The target is a protein-disulfide isomerase from Psychromonas.

Target sequence: MSSELYFIYDSHCPWSYAATPLVVALTEAFPEMELHAWHCANYDGGNSVGFNTIKAVERESDVTFSQEYVRFADSPKNSIISANLLTWVATKQSDKFLPVLEALQHEHFVNGNSLGKKIDFNELAEDLKLSIPNKVFKEELSKDAMFVQSEISDLQAFMGTAAFPALLLVHNDNAVLLNHAQYIGAPESIVADVQKQLQD

Starting nanobody binder (numbered sequentially): QVQLQESGGGLVQPGGSLRLSCAASGTTISENVMGWYRQAPGKERELVASITGDGITLYAESVEGRFTISRDNVKNTLYLQMNSLKPEDTAMYYCRDNNRGSWGQGTQVTVSS

Predicted structure:
Amino acid sequence: MSSELYFIYDSHCPWSYAATPLVVALTEAFPEMELHAWHCANYDGGNSVGFNTIKAVERESDVTFSQEYVRFADSPKNSIISANLLTWVATKQSDKFLPVLEALQHEHFVNGNSLGKKIDFNELAEDLKLSIPNKVFKEELSKDAMFVQSEISDLQAFMGTAAFPALLLVHNDNAVLLNHAQYIGAPESIVADVQKQLQD
Amino acid sequence: QVQLQESGGGLVQPGGSLRLSCAASGTTISENVMGWYRQAPGKERELVASITGDGITLYAESVEGRFTISRDNVKNTLYLQMNSLKPEDTAMYYCRDNNRGSWGQGTQVTVSS
Repeated sequence: MSSELYFIYDSHCPWSYAATPLVVALTEAFPEMELHAWHCANYDGGNSVGFNTIKAVERESDVTFSQEYVRFADSPKNSIISANLLTWVATKQSDKFLPVLEALQHEHFVNGNSLGKKIDFNELAEDLKLSIPNKVFKEELSKDAMFVQSEISDLQAFMGTAAFPALLLVHNDNAVLLNHAQYIGAPESIVADVQKQLQD
Repeated sequence: QVQLQESGGGLVQPGGSLRLSCAASGTTISENVMGWYRQAPGKERELVASITGDGITLYAESVEGRFTISRDNVKNTLYLQMNSLKPEDTAMYYCRDNNRGSWGQGTQVTVSS
């Protein structure tokens, strides 16, 4: 019996930040479920998050935003290096993926680190004891991150939406698009509903 | 030019069943990702179910176990079998060719006692 969870996200996205606890809860409850976490690299320096989005996430979830982060909500965001890093970790050190994602989100949303340039990652790389290859720090998507974009595009065609974050549960060749929004206020509540899906 | 024509909607009591059809022309549905979507008054249009060219299916969480998407490649027709219908399933239902971005005009489903 096989099950897989697909998570389309961006580490600079506040809604993806609010959805990450759902992924943590599911992987802890179902350790044999294979996680496919695909960074969609939505922020390339040309777009921002905005204060209204941050307010909505605060109302609907338990995640924390610092004033250091909120002050720059309208500033353009760049997640290219984070996409390269998280793709590399998912491929080469998969057991560290969720801790690294959570650390990046904490640095960005709580410590106010932009994570847009190579220098922004120096302290984090040391703290996580990561030997990050230089290809991650280029200002363009790595080959692996580009391949992930093509996989995301195929999955988005299947789902009929480019909206993210997205949680897709695949079990015994049945795919269910989970309504993550109903769980972000109480992330552990997703476990009981997914348990029922896995029993079929 | 792609044309999608939905039919089979209507008024049904809770717990009832309906089968929606979408007749397609100008496209070969067996080669594309085809989907059913719905829009309730005052809400955004949402995915209900989709099917890939090789027959892999996806369902929204709210309909999984109750609805079944299928197609007849000879008739070039997409289907949605809807069982155990609930009042919250009340919506306009649309057929879509996801590869071409084409929509049908919709068929109304109303679940009311």

All structures and binding effects described here are computed predictions, not measurements.

Trial 1. In the binder's CDR2 loop, Thr52 rests on target Phe158, Thr57 grazes target Phe158 and Ala175, and Leu58 packs against target Phe158, Met159, Leu168 and Ala175. What does Thr52Val/Thr57Gln/Leu58Phe do?

Result: Predicted affinity is much lower, and no reliable binding pose emerges. Phenylalanine may be too bulky for this hydrophobic patch, though any of the substitutions could be responsible. The starting design remains the template, the best design so far, on which each trial builds.

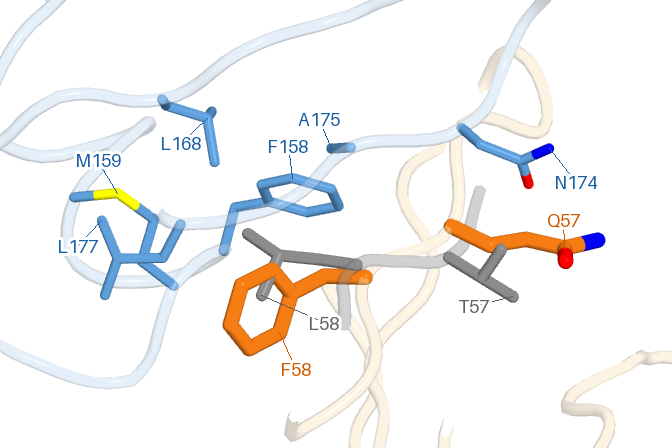
Leu58Phe and Thr57Gln near target Phe158, Met159 and Ala175, with old side chains gray, new ones orange and target residues blue. Each close-up shows one of several predicted models, with close polar atoms joined by dashes; the text goes by what most predictions agree on, which may be fewer bonds.

Trial 2. Next to Leu58, binder Tyr59 forms backbone-to-backbone hydrogen bonds with target Ala175 and Leu177. In CDR3, Asn98 hydrogen-bonds to the backbone of target Ala157. How does Leu58Asn/Tyr59Arg/Asn98Tyr fare?

Result: The variant has far lower predicted affinity and cannot be placed with confidence. Burying polar Asn58 among hydrophobic groups is one plausible cost.

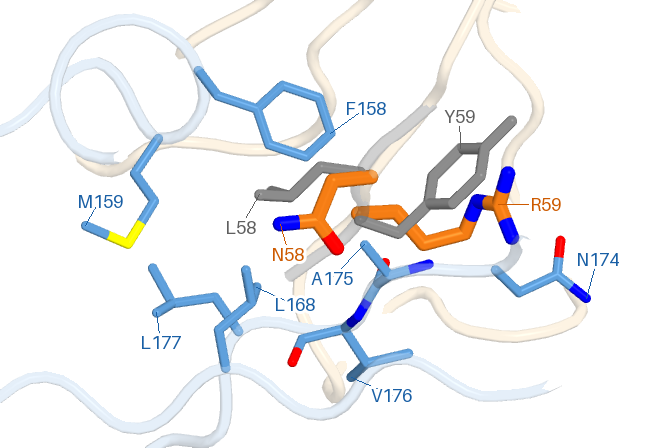
Leu58Asn and Tyr59Arg overlaid on the template's pose, near target Phe158, Ala175 and Leu177.

Trial 3. CDR2's Ile56 only brushes target Phe158. What if it changes along with the packing Leu58 and hydrogen-bonding Asn98, in Ile56Thr/Leu58Phe/Asn98Asp?

Result: Predicted affinity is again much lower, and the pose is uncertain. Phe58 is a recurring suspect, and aspartate lacks the amide with which Asn98 can donate a hydrogen bond.

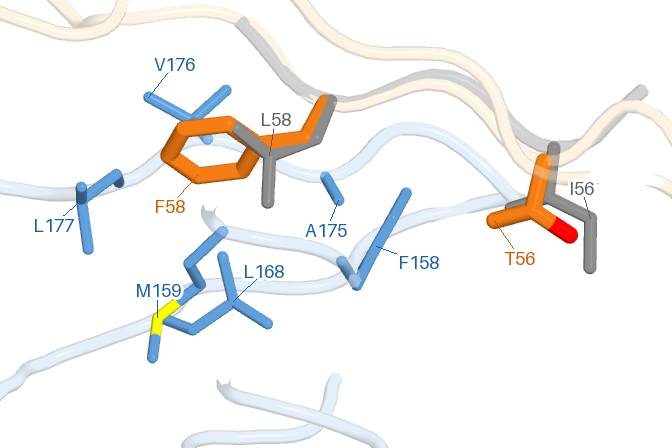
Leu58Phe and Ile56Thr overlaid on the template's pose, near target Phe158, Met159 and Leu168.

Trial 4. Thr52Val/Ile56Met/Asn98Phe alters two neighbors of target Phe158 and the partner of target Ala157. What follows?

Result: Much lower predicted affinity. Val52 still meets target Phe158, Met56 reaches target Phe158, Val170 and Asp173, and Phe98 lies against target Gly160, whose backbone now bonds to binder Tyr37. The extra packing may not repay the lost Asn98 hydrogen bond.

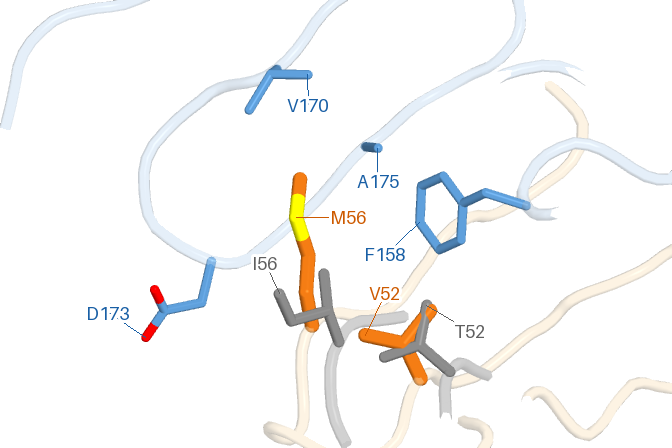
Ile56Met and Thr52Val with target Phe158, Val170 and Asp173.

Trial 5. Binder Thr52, Ile56 and Leu58 all border target Phe158. How does Thr52Ile/Ile56Tyr/Leu58Ile compare with the template?

Result: Predicted affinity is about the same, so the template stays. Each new residue keeps its predecessor's contacts, while binder Tyr37 and Arg96 gain hydrogen bonds to the backbones of target Met159 and Gly160, respectively. The patch seems to accept either leucine or isoleucine at position 58.

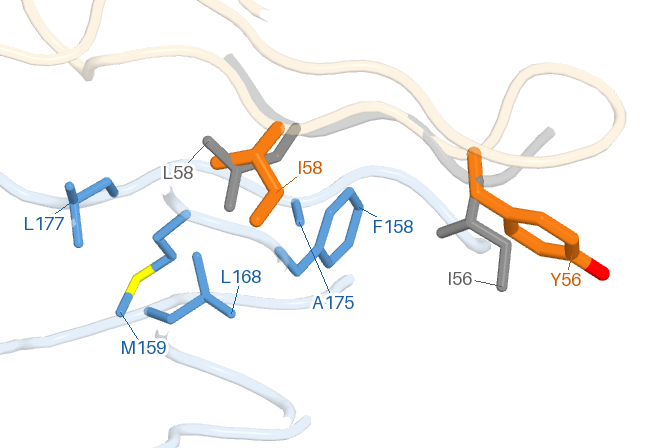
Leu58Ile and Ile56Tyr with target Phe158, Met159, Leu168 and Ala175.

Trial 6. Val33 in CDR1 lightly touches target Ala157 and Phe158, while Leu58 occupies the hydrophobic patch. What comes of Val33Ile/Leu58Ile?

Result: Predicted affinity is higher, and this becomes the template. Ile33 packs against both target residues, and Ile58 keeps the patch. Binder Tyr37 bonds to the backbone of target Met159, and binder Ile56 settles on target Phe158. The extra carbon at position 33 probably closes a gap, though it is not tested alone.

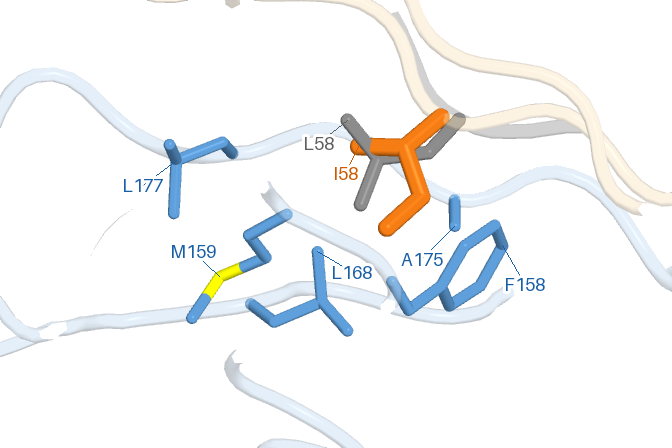
Leu58Ile among target Phe158, Met159, Leu168 and Ala175.

Trial 7. Neither Ile51 nor Gly55 in CDR2 contacts the target consistently. Does Ile51Tyr/Gly55Arg matter?

Result: Predicted affinity is lower, and the template stands. Tyr51 makes no lasting contact and Arg55 merely grazes target Asp173, so the contacts do not explain the loss.

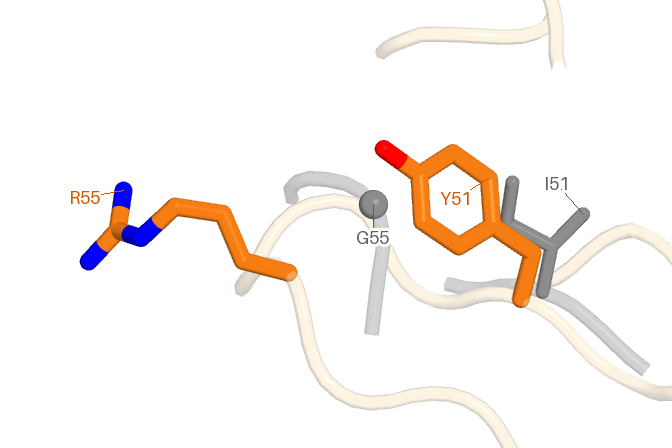
Gly55Arg and Ile51Tyr, with no target residue close enough to draw.

Trial 8. Binder Ile33 sits against target Ala157 and Phe158, while binder Tyr59 and Asn98 bond to the target's backbone. What is the effect of Ile33Leu/Tyr59Leu/Asn98Ile?

Result: Far lower predicted affinity, without a dependable pose. Isoleucine's side chain cannot hydrogen-bond as Asn98's can, which may contribute.

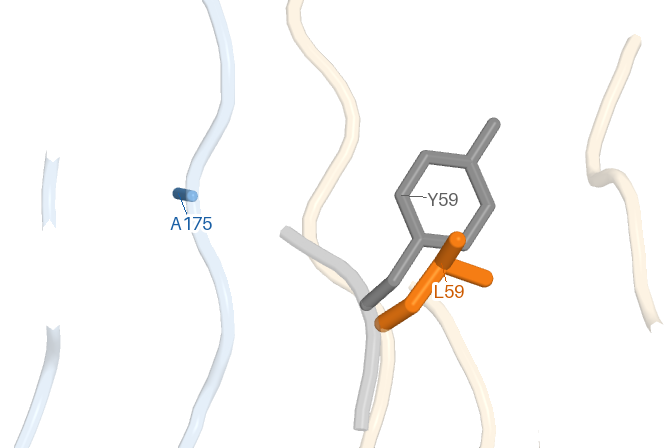
Tyr59Leu beside target Ala175.

Trial 9. Ile33Leu/Thr52Ser/Tyr59Lys changes two residues resting on target Phe158 and the one paired with target Ala175 and Leu177. How does it do?

Result: Predicted affinity is much lower, although all three positions keep their contacts. Binder Tyr37 shifts its bond from target Met159 to Gly160, binder Leu47 leaves target Met159, and binder Asn98 loses target Ala157. The altered side chains may seat the binder less well.

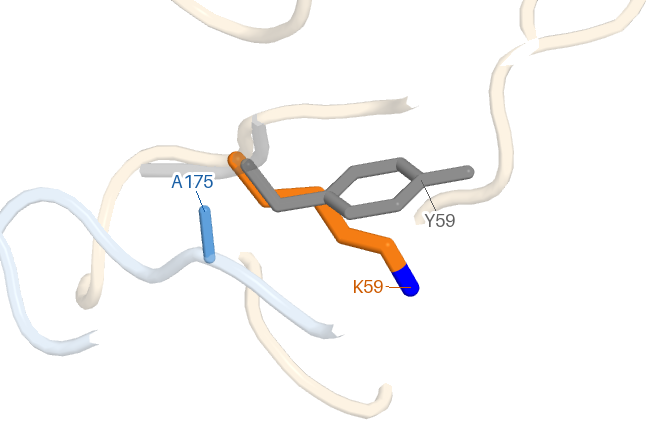
Tyr59Lys beside target Ala175.

Trial 10. Binder Ile33 and Ile58 both press on target Phe158. What happens with Ile33Trp/Ile58Leu?

Result: This pair gives much lower predicted affinity. Trp33 still covers target Ala157 and Phe158, Leu58 trades target Leu168 for Val176, and binder Thr57 bonds to target Asn174. However, binder Tyr37 and Ser50 lose their bonds to the target's backbone, and binder Ile56 loses its packing. Since Leu58 merely restores the starting residue, tryptophan's bulk is the likelier main cause.

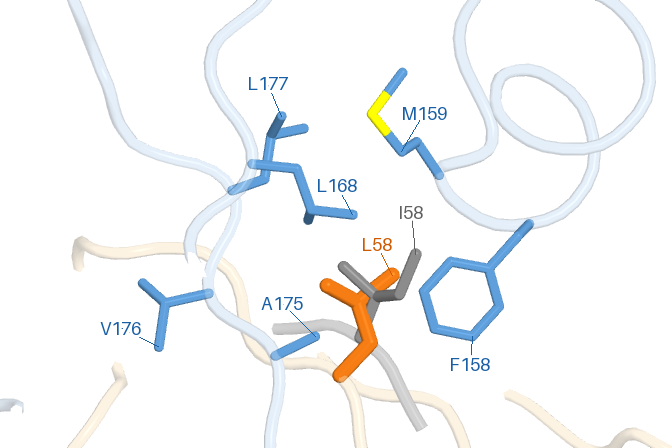
Ile58Leu with target Phe158, Met159, Leu168 and Val176.

Trial 11. Binder Thr57 skims target Phe158 and Ala175, next to Ile58 on the hydrophobic patch. What does swapping them, Thr57Ile/Ile58Thr, do?

Result: Predicted affinity is far lower, and no convincing pose is found. Smaller, more polar Thr58 probably covers the patch poorly.

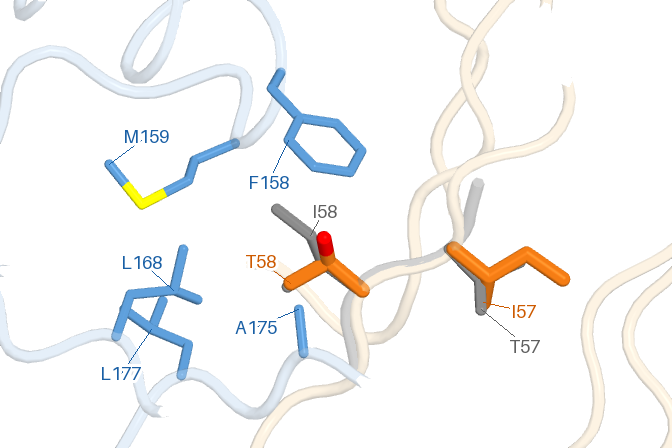
Ile58Thr and Thr57Ile overlaid on the template's pose, near target Phe158, Met159 and Ala175.

Trial 12. Binder Ser50 and Arg96 hydrogen-bond to the backbones of target Phe158 and Gly160, respectively, while Thr57 makes only light contact. How does Ser50Gly/Thr57Ser/Arg96Lys fare?

Result: Lower predicted affinity. Ser57 pairs with the backbone of target Ala175, but Gly50 and Lys96 lose the old bonds, and binder Tyr37 and Asn98 lose theirs too. Those losses likely outweigh the gain.

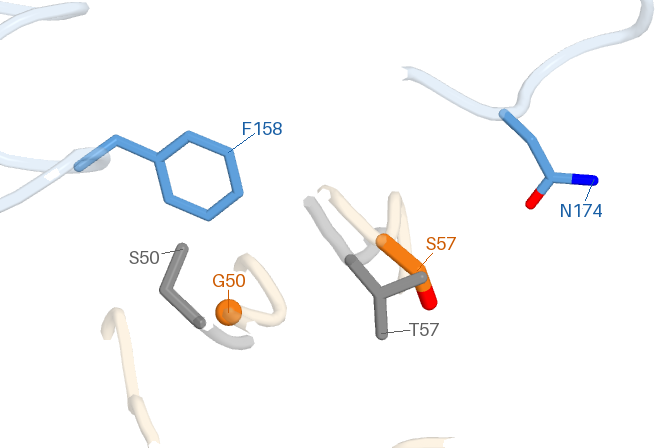
Thr57Ser and Ser50Gly with target Phe158 and Asn174.

Trial 13. Binder Ser50 and Tyr59 hold the target's backbone, and Ile58 covers the patch. What about Ser50Ala/Ile58Ser/Tyr59Phe?

Result: Predicted affinity is much lower and the pose unresolved, so the trial 6 template remains. Losing the Ser50 hydroxyl and the hydrophobic bulk of Ile58 could both hurt.

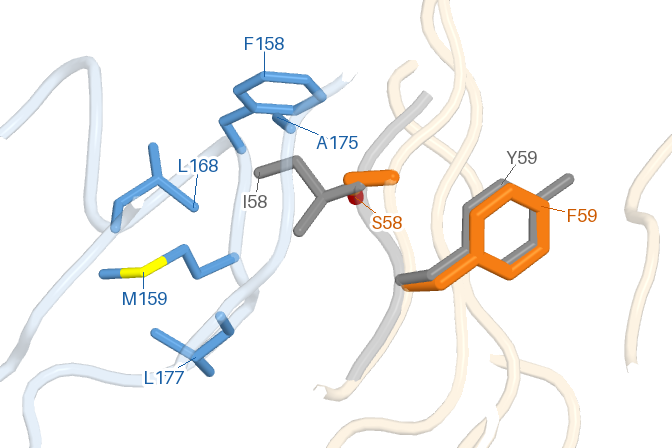
Ile58Ser and Tyr59Phe overlaid on the template's pose, near target Phe158, Ala175 and Leu177.

Trial 14. Binder Thr52 lies on target Phe158, whereas Ile51 and CDR3's Arg100 have no stable target contact. What does Ile51Tyr/Thr52Ala/Arg100Thr bring?

Result: Higher predicted affinity, and all three substitutions enter the template. Ala52 still packs against target Phe158, while Tyr51 and Thr100 stay out of steady contact. The contacts offer no clear reason for the gain.

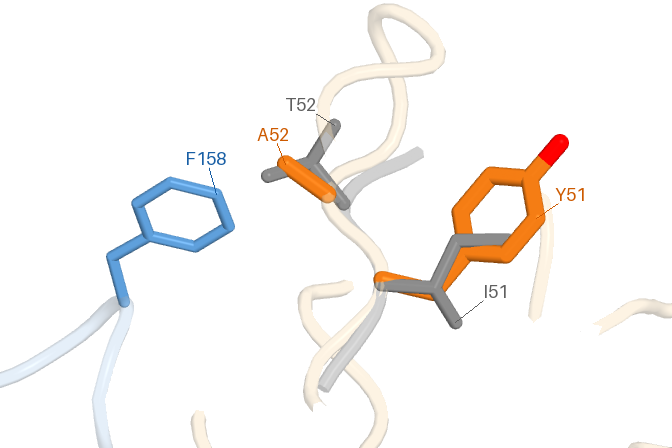
Thr52Ala and Ile51Tyr with target Phe158.

Trial 15. In this template, CDR1's Ile29 and CDR2's Gly55 and Ile56 make no consistent target contact. How does Ile29Gly/Gly55Arg/Ile56Pro compare?

Result: Predicted affinity is much higher, making this the template. Arg55 forms a salt bridge with target Asp154 and lies against target Phe158, Pro56 meets target Asp173 and Asn174, and Gly29 has no steady contact. Binder Thr57 and Asn98 gain bonds to the backbones of target Ala175 and Phe158, respectively, while binder Arg96 releases target Gly160. Arg55 makes no such bridge in trial 7, so rigid Pro56 or small Ala52 may help the loop position it.

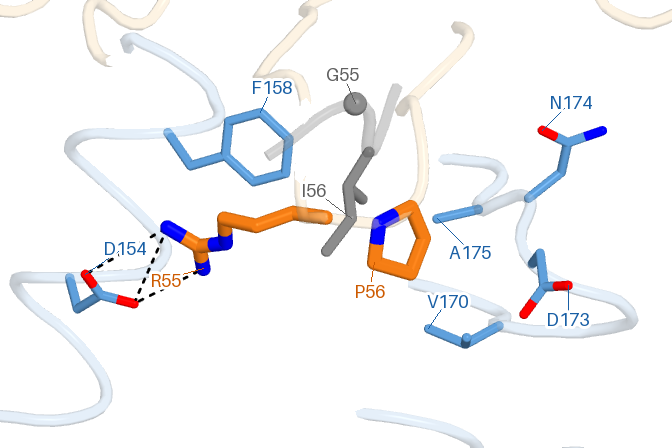
Ile56Pro and Gly55Arg with target Asp154, Phe158, Asp173 and Asn174.

Trial 16. Binder Arg55 engages target Asp154 and Phe158, and binder Tyr59 pairs with target Ala175 and Leu177. What does Arg55Ser/Tyr59Phe do?

Result: The variant has much lower predicted affinity and is dropped. Ser55 still touches target Phe158 and Phe59 keeps the backbone bonds, but the salt bridge is gone. That is the likeliest cause, though the missing tyrosine hydroxyl may also count.

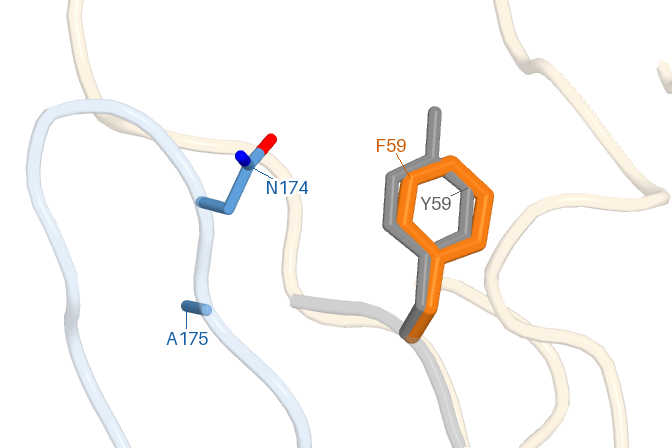
Tyr59Phe beside target Asn174 and Ala175.

The best design comes from trial 15 and carries Ile29Gly/Val33Ile/Ile51Tyr/Thr52Ala/Gly55Arg/Ile56Pro/Leu58Ile/Arg100Thr. Its predicted affinity is much higher than the starting design's, and its interface is modelled with confidence.

Final sequence: QVQLQESGGGLVQPGGSLRLSCAASGTTGSENIMGWYRQAPGKERELVASYAGDRPTIYAESVEGRFTISRDNVKNTLYLQMNSLKPEDTAMYYCRDNNTGSWGQGTQVTVSS

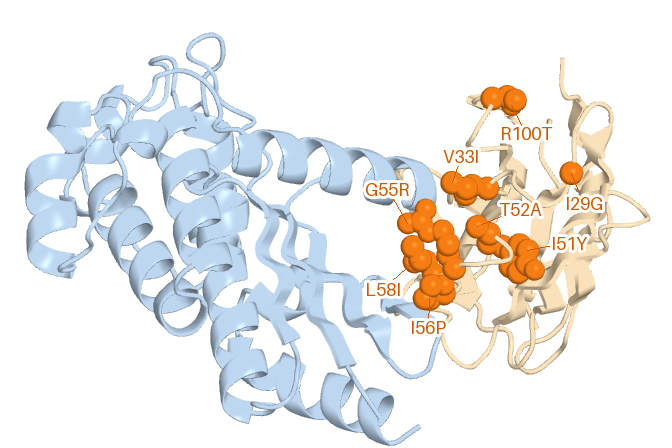
The whole final complex, with the target pale blue, the binder pale orange and side chains that differ from the start as orange spheres.

The predictions favor a binder that surrounds target Phe158 with modestly sized side chains: isoleucine at 33, isoleucine or leucine at 58 and, in the best design, alanine at 52. They also favor arginine at 55 when it can reach target Asp154, as it does alongside Pro56.

Hydrogen bonds to the target's backbone supply much of the remaining modelled interface. Binder Tyr37, Ser50 and Asn98 offer polar side chains to target residues 157 to 159, while the backbones of binder Thr57, Tyr59 and Glu61 pair with the target strand at Ala175 and Leu177.

The predictions argue against aromatic or polar residues at binder position 58, leucine or tryptophan at 33, and replacing Ser50, Tyr59 or Asn98, although each of these was tried only with other substitutions. Added packing that costs existing hydrogen bonds tends to go with lower predicted affinity.